Tuning a minibinder against a bacterial Imm33 protein

The starting design is a 66-residue minibinder that lays two helices, and the loop between them, against its target, a bacterial immunity protein containing an Imm33 domain.

Target sequence: MLWNFWNAWKIRKGIKKPIIFIENAGGCICTKSIFNGKTPIKWCFRVKSVAPEDNGWRFIGKSDSESYINIAENNVFLDFNTLANIDPSILMLYNMPVGTDLYIVKDKGKIRFFKTGTKEEIEIDYRSL

Starting design: MSFLSPEEEEEVLRWARNVRAILVESGSMDDRLIEIAARILARNLSPGYGDDEEYYDRLVEAIKRF

A model of the two together, with the target as the first chain:
């Protein structure tokens, strides 16, 4: 059964009417710690989608341990726009391909992306949005 | 913006202020993200005019202004 993810997530999570940045952006997964404002996003990666509604994006918080991440209840599926209203830096990632695997660093308001496990900074082509 | 009515212009500026609030609260006032947000707003609010440079520049300035 397909859900109206936008409305269901807003009602269930008590989220007010968020800005829709990208029409039909799809859903993604983040940890509850990110969703609840406990930690900023740190790890961003995109996998092959597992459902029509899933855009494949996955977001892990800076303070999230491996054991925390691996518990299904600690993760939520939500509209990409809903998460973008919490941390709009993910808008820069939207069009990056499956297989993307990056760390985000926010340095005095500047948003920088690095290949996970390296010091290699990458440049995002945000103008395609 | 010369092609917008006063009511349309006020709505555009209200949306720009809302976007700015999100960027400020998230610590994400990055020029590149502001450009992304401005393009998205231009397309959403004026779909047939979303690549107009004057309109885009106005949105960018509105988002940057405090």
């Amino acid at each position: 059964m397909l859900w109206n993810f936008w409305n269901a997530w807003k009602i269930r999570k008590g989220i007010k009417k968020p800005i829709i940045f990208i029409e039909n952006a799809g859903g993604c997964i983040c940890t509850k710690s990110i969703f609840n404002g406990k930690t900023p996003i740190k790890w961003c990666f995109r996998v092959k989608s597992v459902a029509p509604e899933d855009n494949g994006w996955r977001f892990i918080g800076k303070s999230d341990s491996e054991s925390y991440i691996n518990i299904a209840e600690n993760n939520v599926f939500l509209d990409f726009n809903t998460l973008a209203n919490i941390d709009p830096s993910i808008l820069m990632l939207y069009n990056m391909p499956v297989g993307t695997d990056l760390y985000i660093v926010k340095d005095k308001g500047k948003i920088r992306f690095f290949k996970t496990g390296t010091k290699e900074e990458i440049e995002i082509d945000y103008r395609s949005l | 913006m010369s092609f917008l009515s006063p009511e349309e212009e006020e709505e555009v500026l209200r949306w720009a202020r809302n976007v700015r609030a999100i960027l400020v609260e998230s610590g994400s006032m990055d020029d590149r993200l502001i450009e992304i947000a401005a393009r998205i707003l231009a397309r959403n609010l004026s779909p047939g005019y979303g690549d107009d440079e004057e309109y885009y520049d106005r949105l960018v300035e509105a988002i940057k202004r405090f």

On the binder's first helix, Trp15 and Ile22 rest against target Ile19, while Ile22 and Leu23 meet target Pro88. Around the loop, binder Ser26 and Ser28 hydrogen bond to target Lys106. The second helix runs past target Met92, Tyr126 and Leu129, bringing binder Ile40 up to target Phe21.

Each step mutates the best design so far, the incumbent. All structures and changes in binding here come from computation, and none has been checked by experiment.

Is p.Ile40Leu predicted to help, hurt or be neutral? It helps greatly, and this design becomes the incumbent. Isoleucine touches only target Phe21, whereas leucine also reaches target Ile22 and Leu91. Nearby, binder Ala37 settles against target Phe21, and binder Leu33 against target Ser89 and Met92. Leucine is the same size as isoleucine but branches farther from the backbone, which probably fits this hydrophobic patch better.

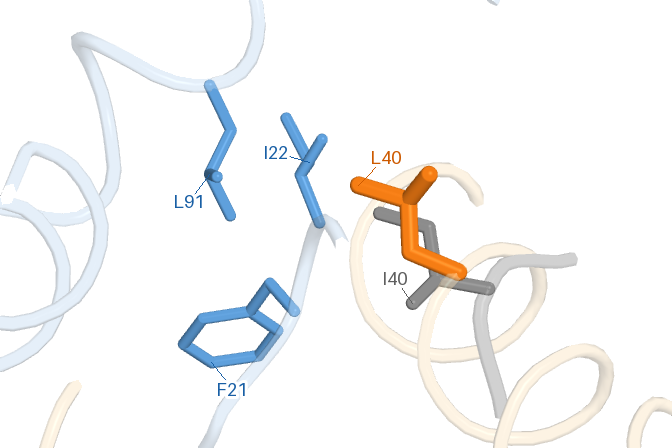
Binder p.Ile40Leu, with the old side chain in gray, the new one in orange, and target Phe21, Ile22 and Leu91 in blue. Here and below, any dashes link polar atoms that lie close in one sampled model; the text goes by what most predictions agree on, which may be fewer bonds.

Any predicted binding penalty from p.Trp15Ile + p.Asn18Glu + p.Leu33Val? None; it's a bonus, and all three join Leu40 in the incumbent. Binder position 15 stays on target Ile19, while position 18 goes from grazing that residue to resting on target Trp3. The smaller binder Val33 keeps target Pro88, Ser89 and Met92 but releases Leu91 and Ile111. Binder Ser28 gains a hydrogen bond to target Asp87, and binder Leu41 meets target Phe21. No single mutation can take the credit.

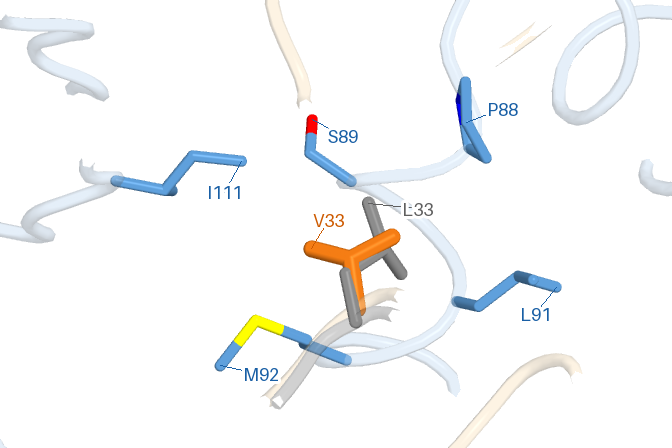
Binder p.Leu33Val beside target Pro88, Ser89, Leu91, Met92 and Ile111.

How would p.Ser26Met change the binder's engagement with the target? It greatly weakens predicted engagement. Serine sits against target Asp87, its backbone hydrogen bonded to target Lys106. Methionine instead touches target Trp3, Phe21 and Pro88 in a shifted pose, and binder Ile22 and Leu23 come off that proline. The long side chain apparently cannot fit without moving the binder.

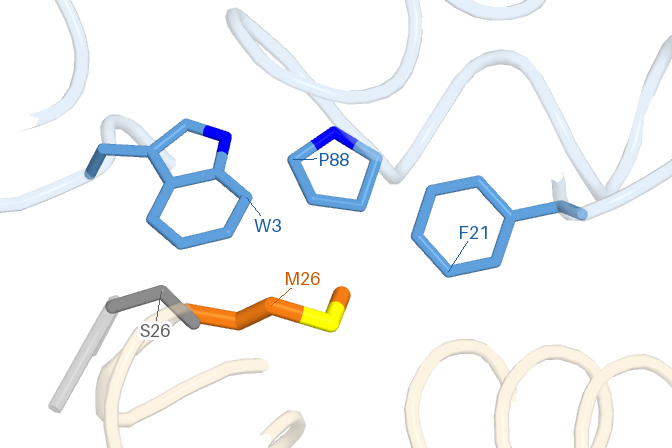
Binder p.Ser26Met near target Trp3, Phe21 and Pro88, with the old binder laid onto the new pose.

What is the impact of p.Leu41Phe on binding strength? Predicted strength falls sharply. Phenylalanine keeps leucine's contact with target Phe21 and adds target Ile19, but binder Ser28 loses its hydrogen bond to target Lys106. The ring may disturb how the binder is seated, though the contacts hardly explain so large a drop.

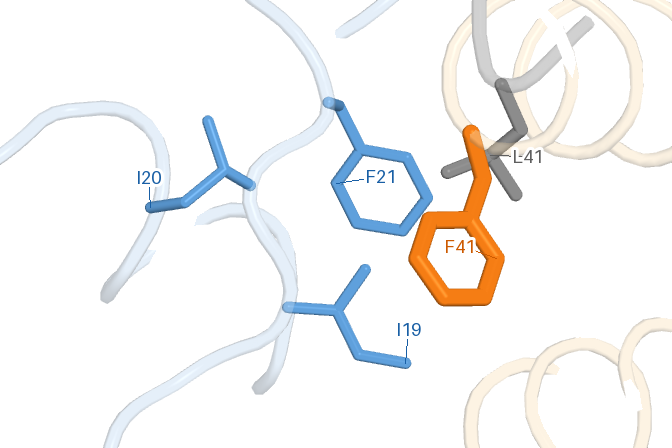
Binder p.Leu41Phe beside target Ile19, Ile20 and Phe21.

What is the verdict on p.Arg32Gln: a help, a hindrance or neither? Neither, really, by prediction, so the incumbent keeps arginine. Glutamine still lies against target Met92 and Tyr126, but gives up a hydrogen bond to the target's Ile111 backbone and a salt bridge to its Glu123. Those polar links seem dispensable while the rest of the interface is intact.

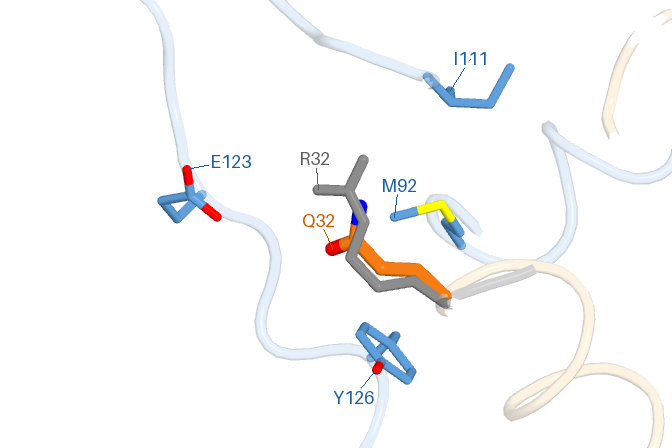
Binder p.Arg32Gln with target Met92, Ile111, Glu123 and Tyr126.

Does p.Ala21Trp + p.Asp30Gln + p.Arg32Met help, hurt or make no difference? It hurts predicted binding. Binder Ala21 nestles against target Trp3 and Asn4, with a backbone hydrogen bond to the latter, while tryptophan, perhaps too bulky, only brushes target Asn7 and Lys16. Binder Gln30 and Met32 still touch the target, but both positions lose their hydrogen bonds to its Ile111 backbone. Binder Ser28 loses its hydrogen bonds too, leaving several possible causes.

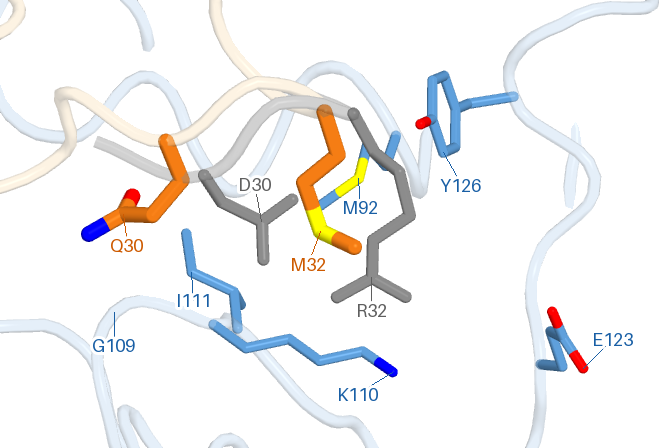
Binder p.Arg32Met + p.Asp30Gln with target Met92, Gly109, Ile111, Glu123 and Tyr126.

Any binding penalty from p.Ile22Ala + p.Glu25Ala + p.Ser28Thr? None is predicted, and no bonus either, so the incumbent stays. Binder Ala22 keeps target Pro88 but loses Asn85, and binder Ala25 lets go of target Asn4. Binder Thr28 trades hydrogen bonds to target Asp87 and Lys106 for contact with target Ser89 and Ile111. New packing of binder Glu18 on target Ile19, and binder Val19 on target Phe21, may offset the losses.

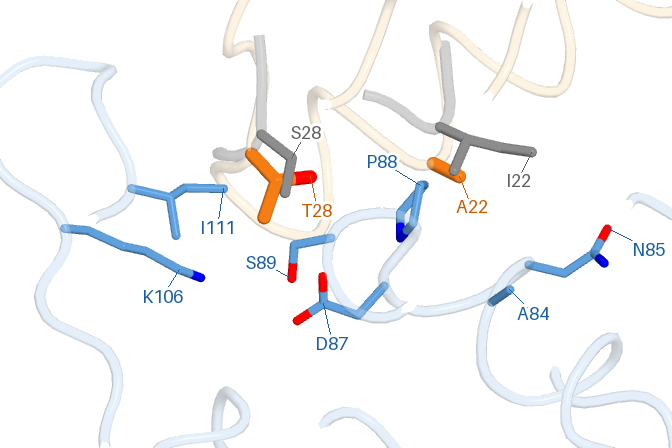
Binder p.Ser28Thr + p.Ile22Ala with target Asn85, Asp87, Pro88, Ser89, Lys106 and Ile111.

How would p.Ile22Ala + p.Ser28Thr + p.Ile36Val change engagement? Modelled engagement becomes much weaker. Binder Ala22 again loses target Asn85, while binder Thr28 holds the bond to target Lys106 but not Asp87. Binder Val36 keeps target Tyr126 and Leu129 and adds Leu91, so its contacts offer no clear explanation. Valine's smaller size and poorer helix preference could matter, but this design also differs from the previous one in retaining Glu25.

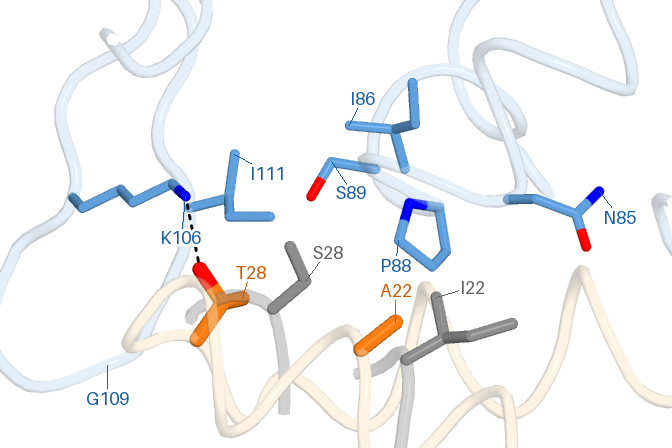
Binder p.Ser28Thr + p.Ile22Ala near target Asn85, Pro88, Lys106 and Ile111.

What does p.Gly27Trp + p.Ser28Phe + p.Leu40Gln do to binding strength? Computed strength drops steeply. Binder Trp27, like the glycine before it, only skims the target. Binder Phe28 spreads over target Ser89, Lys106, Gly109 and Ile111 but cannot make serine's hydrogen bonds. Binder Gln40 keeps target Ile22 and loses Phe21 and Leu91. A polar amide in that hydrophobic patch is a plausible cost, as is the loop's lost bonding.

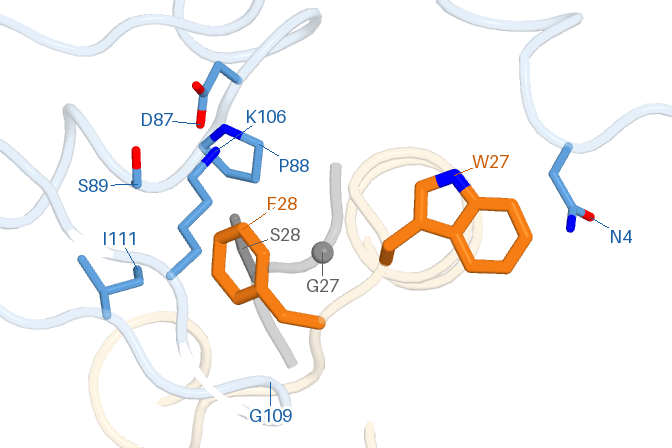
Binder p.Ser28Phe + p.Gly27Trp with target Asp87, Ser89, Lys106, Gly109 and Ile111.

Is p.Ile22Leu a help, a hindrance or neither? A hindrance to predicted binding. Leucine retains target Asn85 and Pro88 and adds Phe21. Elsewhere, however, binder Ser28 loses its hydrogen bond to target Asp87, and binder Arg32 its salt bridge to target Glu123. The swap that pays off at binder position 40 seems here to nudge other parts of the interface out of place.

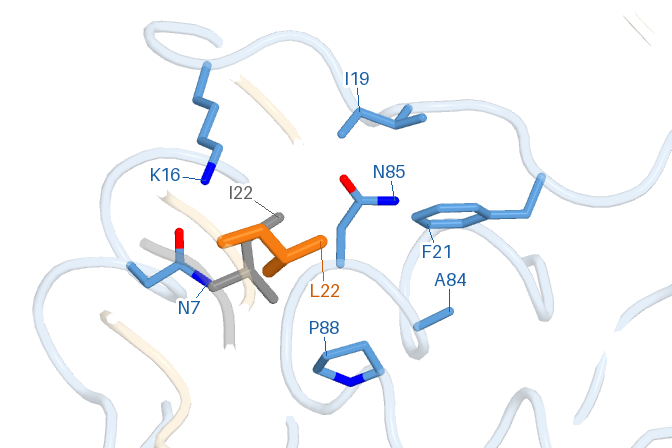
Binder p.Ile22Leu beside target Ile19, Phe21, Asn85 and Pro88.

How does p.Ile22Ala + p.Ser28Thr + p.Arg32Gln rate: helpful, harmful or neutral? Very harmful, by prediction. Binder Ala22 loses target Asn85, binder Thr28 touches only target Ser89, and binder Gln32 lacks arginine's links to target Ile111 and Glu123. Each mutation has appeared in a neutral step, so the interface may tolerate losing polar anchors at either the loop or position 32, but not both. Alternatively, p.Glu25Ala may compensate in the earlier combination.

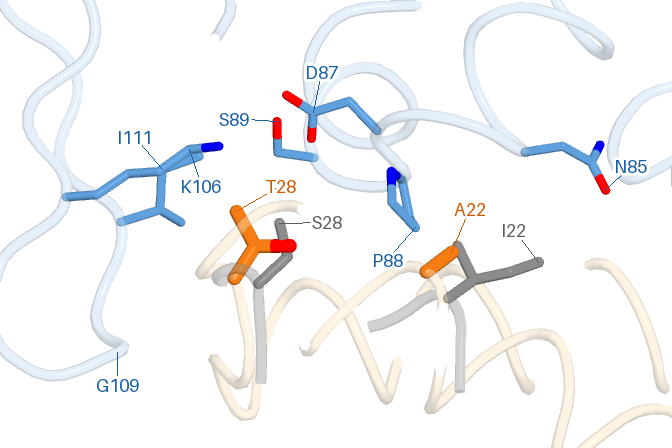
Binder p.Ser28Thr + p.Ile22Ala alongside target Asn85, Asp87, Pro88, Ser89 and Lys106.

Any binding penalty from p.Leu40Pro? Yes, a heavy one is predicted. Proline holds target Phe21 but falls short of target Ile22 and Leu91, and binder Asn44 loses its hydrogen bonds to the target backbone at Ile20 and Phe21. Lacking the backbone amide hydrogen that a helix relies on, proline probably distorts the second helix as well as underfilling the patch.

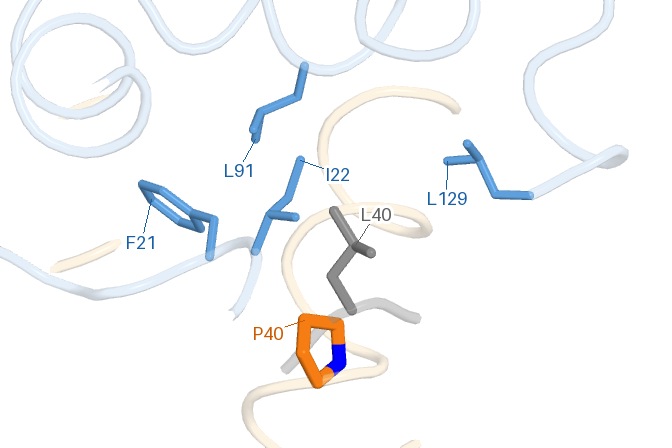
Binder p.Leu40Pro with target Phe21, Ile22, Leu91 and Leu129.

How would p.Ala21Gly + p.Ile22Arg + p.Arg32Phe alter engagement? It is expected to weaken it severely, and no reliable bound arrangement emerges, so there are no new contacts to read. Glycine may loosen the first helix, arginine brings a charge where isoleucine lay against target Asn85 and Pro88, and phenylalanine cannot form the salt bridge to target Glu123. Any of these could contribute.

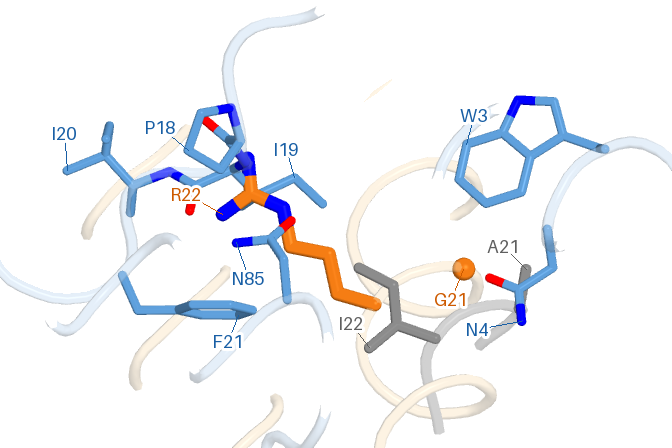
Binder p.Ile22Arg + p.Ala21Gly laid onto the earlier design's pose, near target Trp3, Asn4, Ile19 and Asn85.

What is the impact of p.Glu25Ala + p.Arg32Glu + p.Val33Thr on binding strength? Predicted strength decreases. Binder Ala25 touches target Asn4 without the former hydrogen bond. Binder Glu32 stays on target Met92 and Tyr126 but loses arginine's polar links, and may repel target Glu123. Binder Thr33, shaped like valine but more polar, keeps target Pro88 while losing Ser89 and Met92. Their separate costs are unknown.

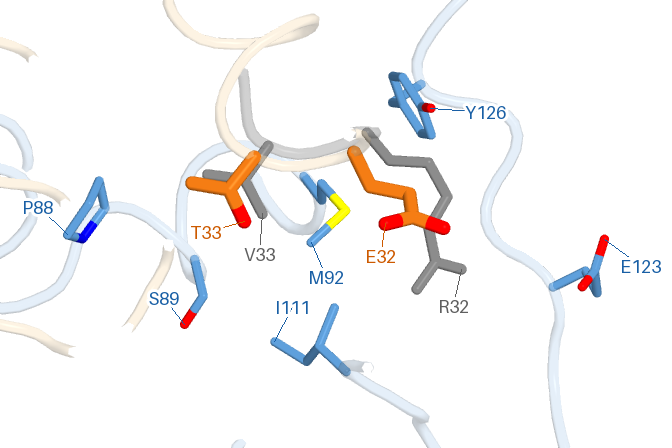
Binder p.Arg32Glu + p.Val33Thr with target Pro88, Ser89, Met92, Glu123 and Tyr126.

Would p.Asp30His + p.Leu40Phe + p.Leu41Phe be a help, a hindrance or neither? A major hindrance in the prediction, which cannot place the binder with any certainty. In the incumbent, both leucines lean on target Phe21, and the aspartate bonds to the backbone of target Ile111. Adjacent rings may overcrowd the patch, and p.Leu41Phe is already very costly alone.

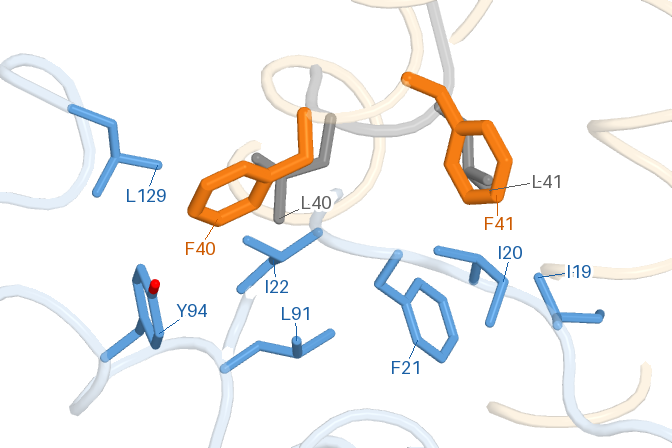
Binder p.Leu40Phe + p.Leu41Phe with target Ile19, Phe21, Ile22 and Leu91.

Does p.Ser26Asp help, hurt or leave things level? It hurts predicted binding badly. Aspartate gives up serine's contacts with target Asp87 and Lys106 and merely grazes target Leu2, while binder Ser28 loses target Asp87 and Pro88. Repulsion from the target's aspartate is plausible, but uncharged methionine also fares poorly here, so limited room may be the shared problem.

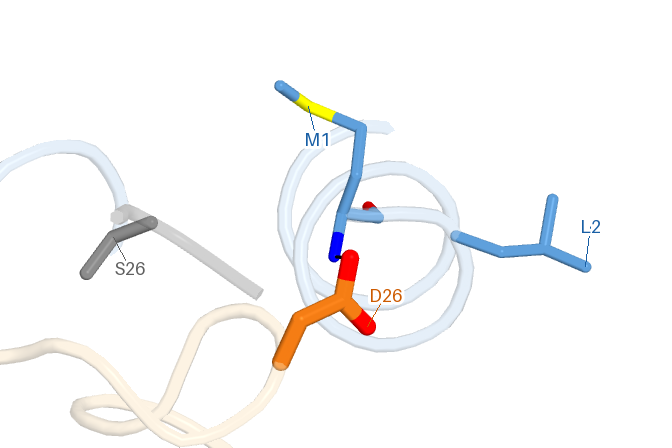
Binder p.Ser26Asp near target Met1 and Leu2, with the old binder laid onto the new pose.

Any binding penalty from p.Ala37Phe + p.Arg43Ser + p.Asn44Phe? Yes, a large computed penalty, with no trustworthy placement on the target. In the incumbent, binder Ala37 sits against target Phe21, while binder Arg43 bonds to the target backbone at Leu129, and binder Asn44 at Ile20 and Phe21. The mutations presumably add bulk where space is tight while removing the groups that make those bonds.

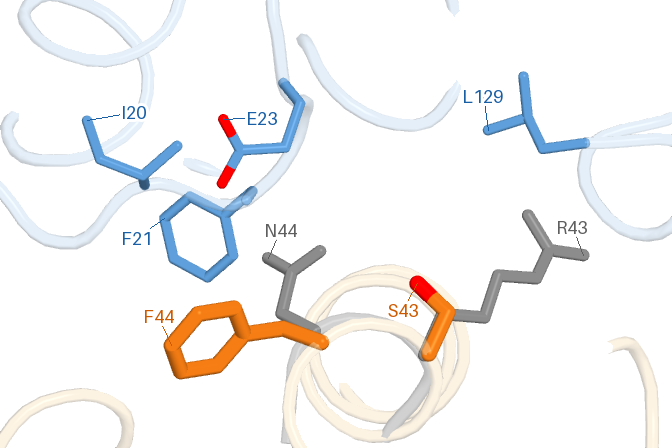
Binder p.Asn44Phe + p.Arg43Ser laid onto the earlier design's pose, with target Ile20, Phe21, Glu23 and Leu129.

How would p.Ala21Asn + p.Ala37Phe + p.Leu41Gln change the binder's engagement? It weakens modelled engagement a great deal. Binder Asn21 makes no lasting contact where alanine met target Trp3 and Asn4. Binder Phe37 still touches target Phe21, but binder Gln41 leaves that ring for a hydrogen bond to the target's Ile20 backbone, and binder Asn44 loses its bond to target Phe21. The new bond seems not to repay the combined losses.

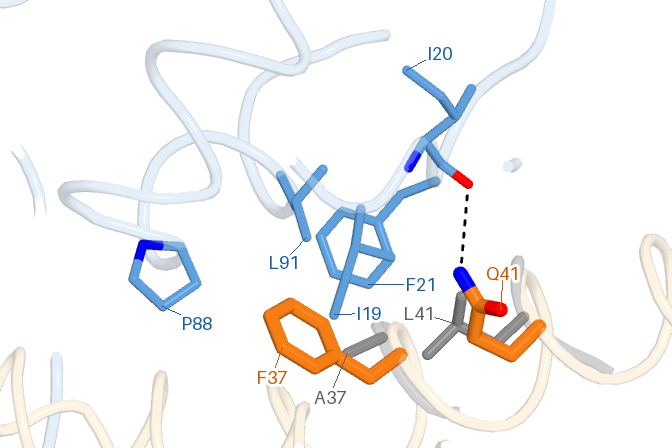
Binder p.Leu41Gln + p.Ala37Phe with target Ile19, Ile20, Phe21, Pro88 and Leu91.

What does p.Ser26Leu do to binding strength? Predicted strength falls a long way. Leucine abandons target Asp87 and Lys106 for target Phe21, and the binder moves, pulling its Ile22 and Leu23 off target Pro88. A salt bridge forms between binder Glu25 and target Lys16 without rescuing the result. As with methionine, a larger side chain appears to force a different seating.

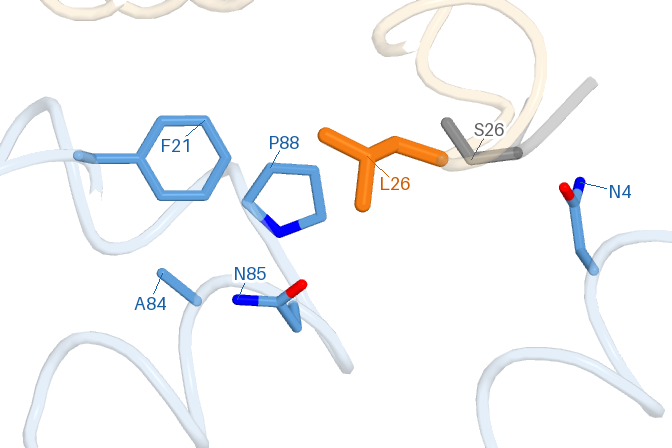
Binder p.Ser26Leu near target Phe21, Asn85 and Pro88, with the old binder laid onto the new pose.

The best design overall carries p.Trp15Ile + p.Asn18Glu + p.Leu33Val + p.Ile40Leu. It is predicted to bind far better than the starting design, and its interface is modelled with confidence.

Final design: MSFLSPEEEEEVLRIAREVRAILVESGSMDDRVIEIAARLLARNLSPGYGDDEEYYDRLVEAIKRF

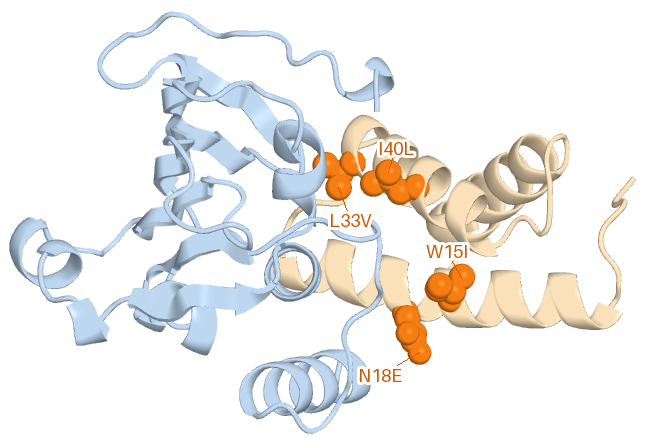
The whole final complex, with the target in pale blue, the binder in pale orange, and side chains that differ from the start as orange spheres.

So what does this target want from a binder? The predictions favor modestly sized hydrophobic side chains over target Phe21, Ile22 and Leu91. Leucine at binder position 40 is the clearest case, with Ala37 and Leu41 alongside. Proline at 40 and phenylalanine at 41 are each strongly disfavored, as is every combination that puts phenylalanine or glutamine in this cluster. Binder Ile22, Leu23 and Val33 cover target Pro88, with isoleucine preferred to leucine at 22, while binder Ile36 lies against target Tyr126 and Leu129. Binder Ile15, Glu18 and Val33 are supported only as a set.

At binder position 26, the predictions favor a small serine beside target Asp87 and Lys106, and advise against methionine, leucine and aspartate. Binder Ala21 also looks worth keeping against target Trp3 and Asn4, though it is never changed alone.

Around this core, the favored design uses polar side chains: binder Ser28 for target Asp87 and Lys106, and binder Asp30, Arg32, Arg43 and Asn44 for the target's backbone. Some of these links can go without predicted cost, but stacking such losses is risky. So is adding bulk just to reach another target residue, since an extra contact here often comes with a worse predicted fit overall.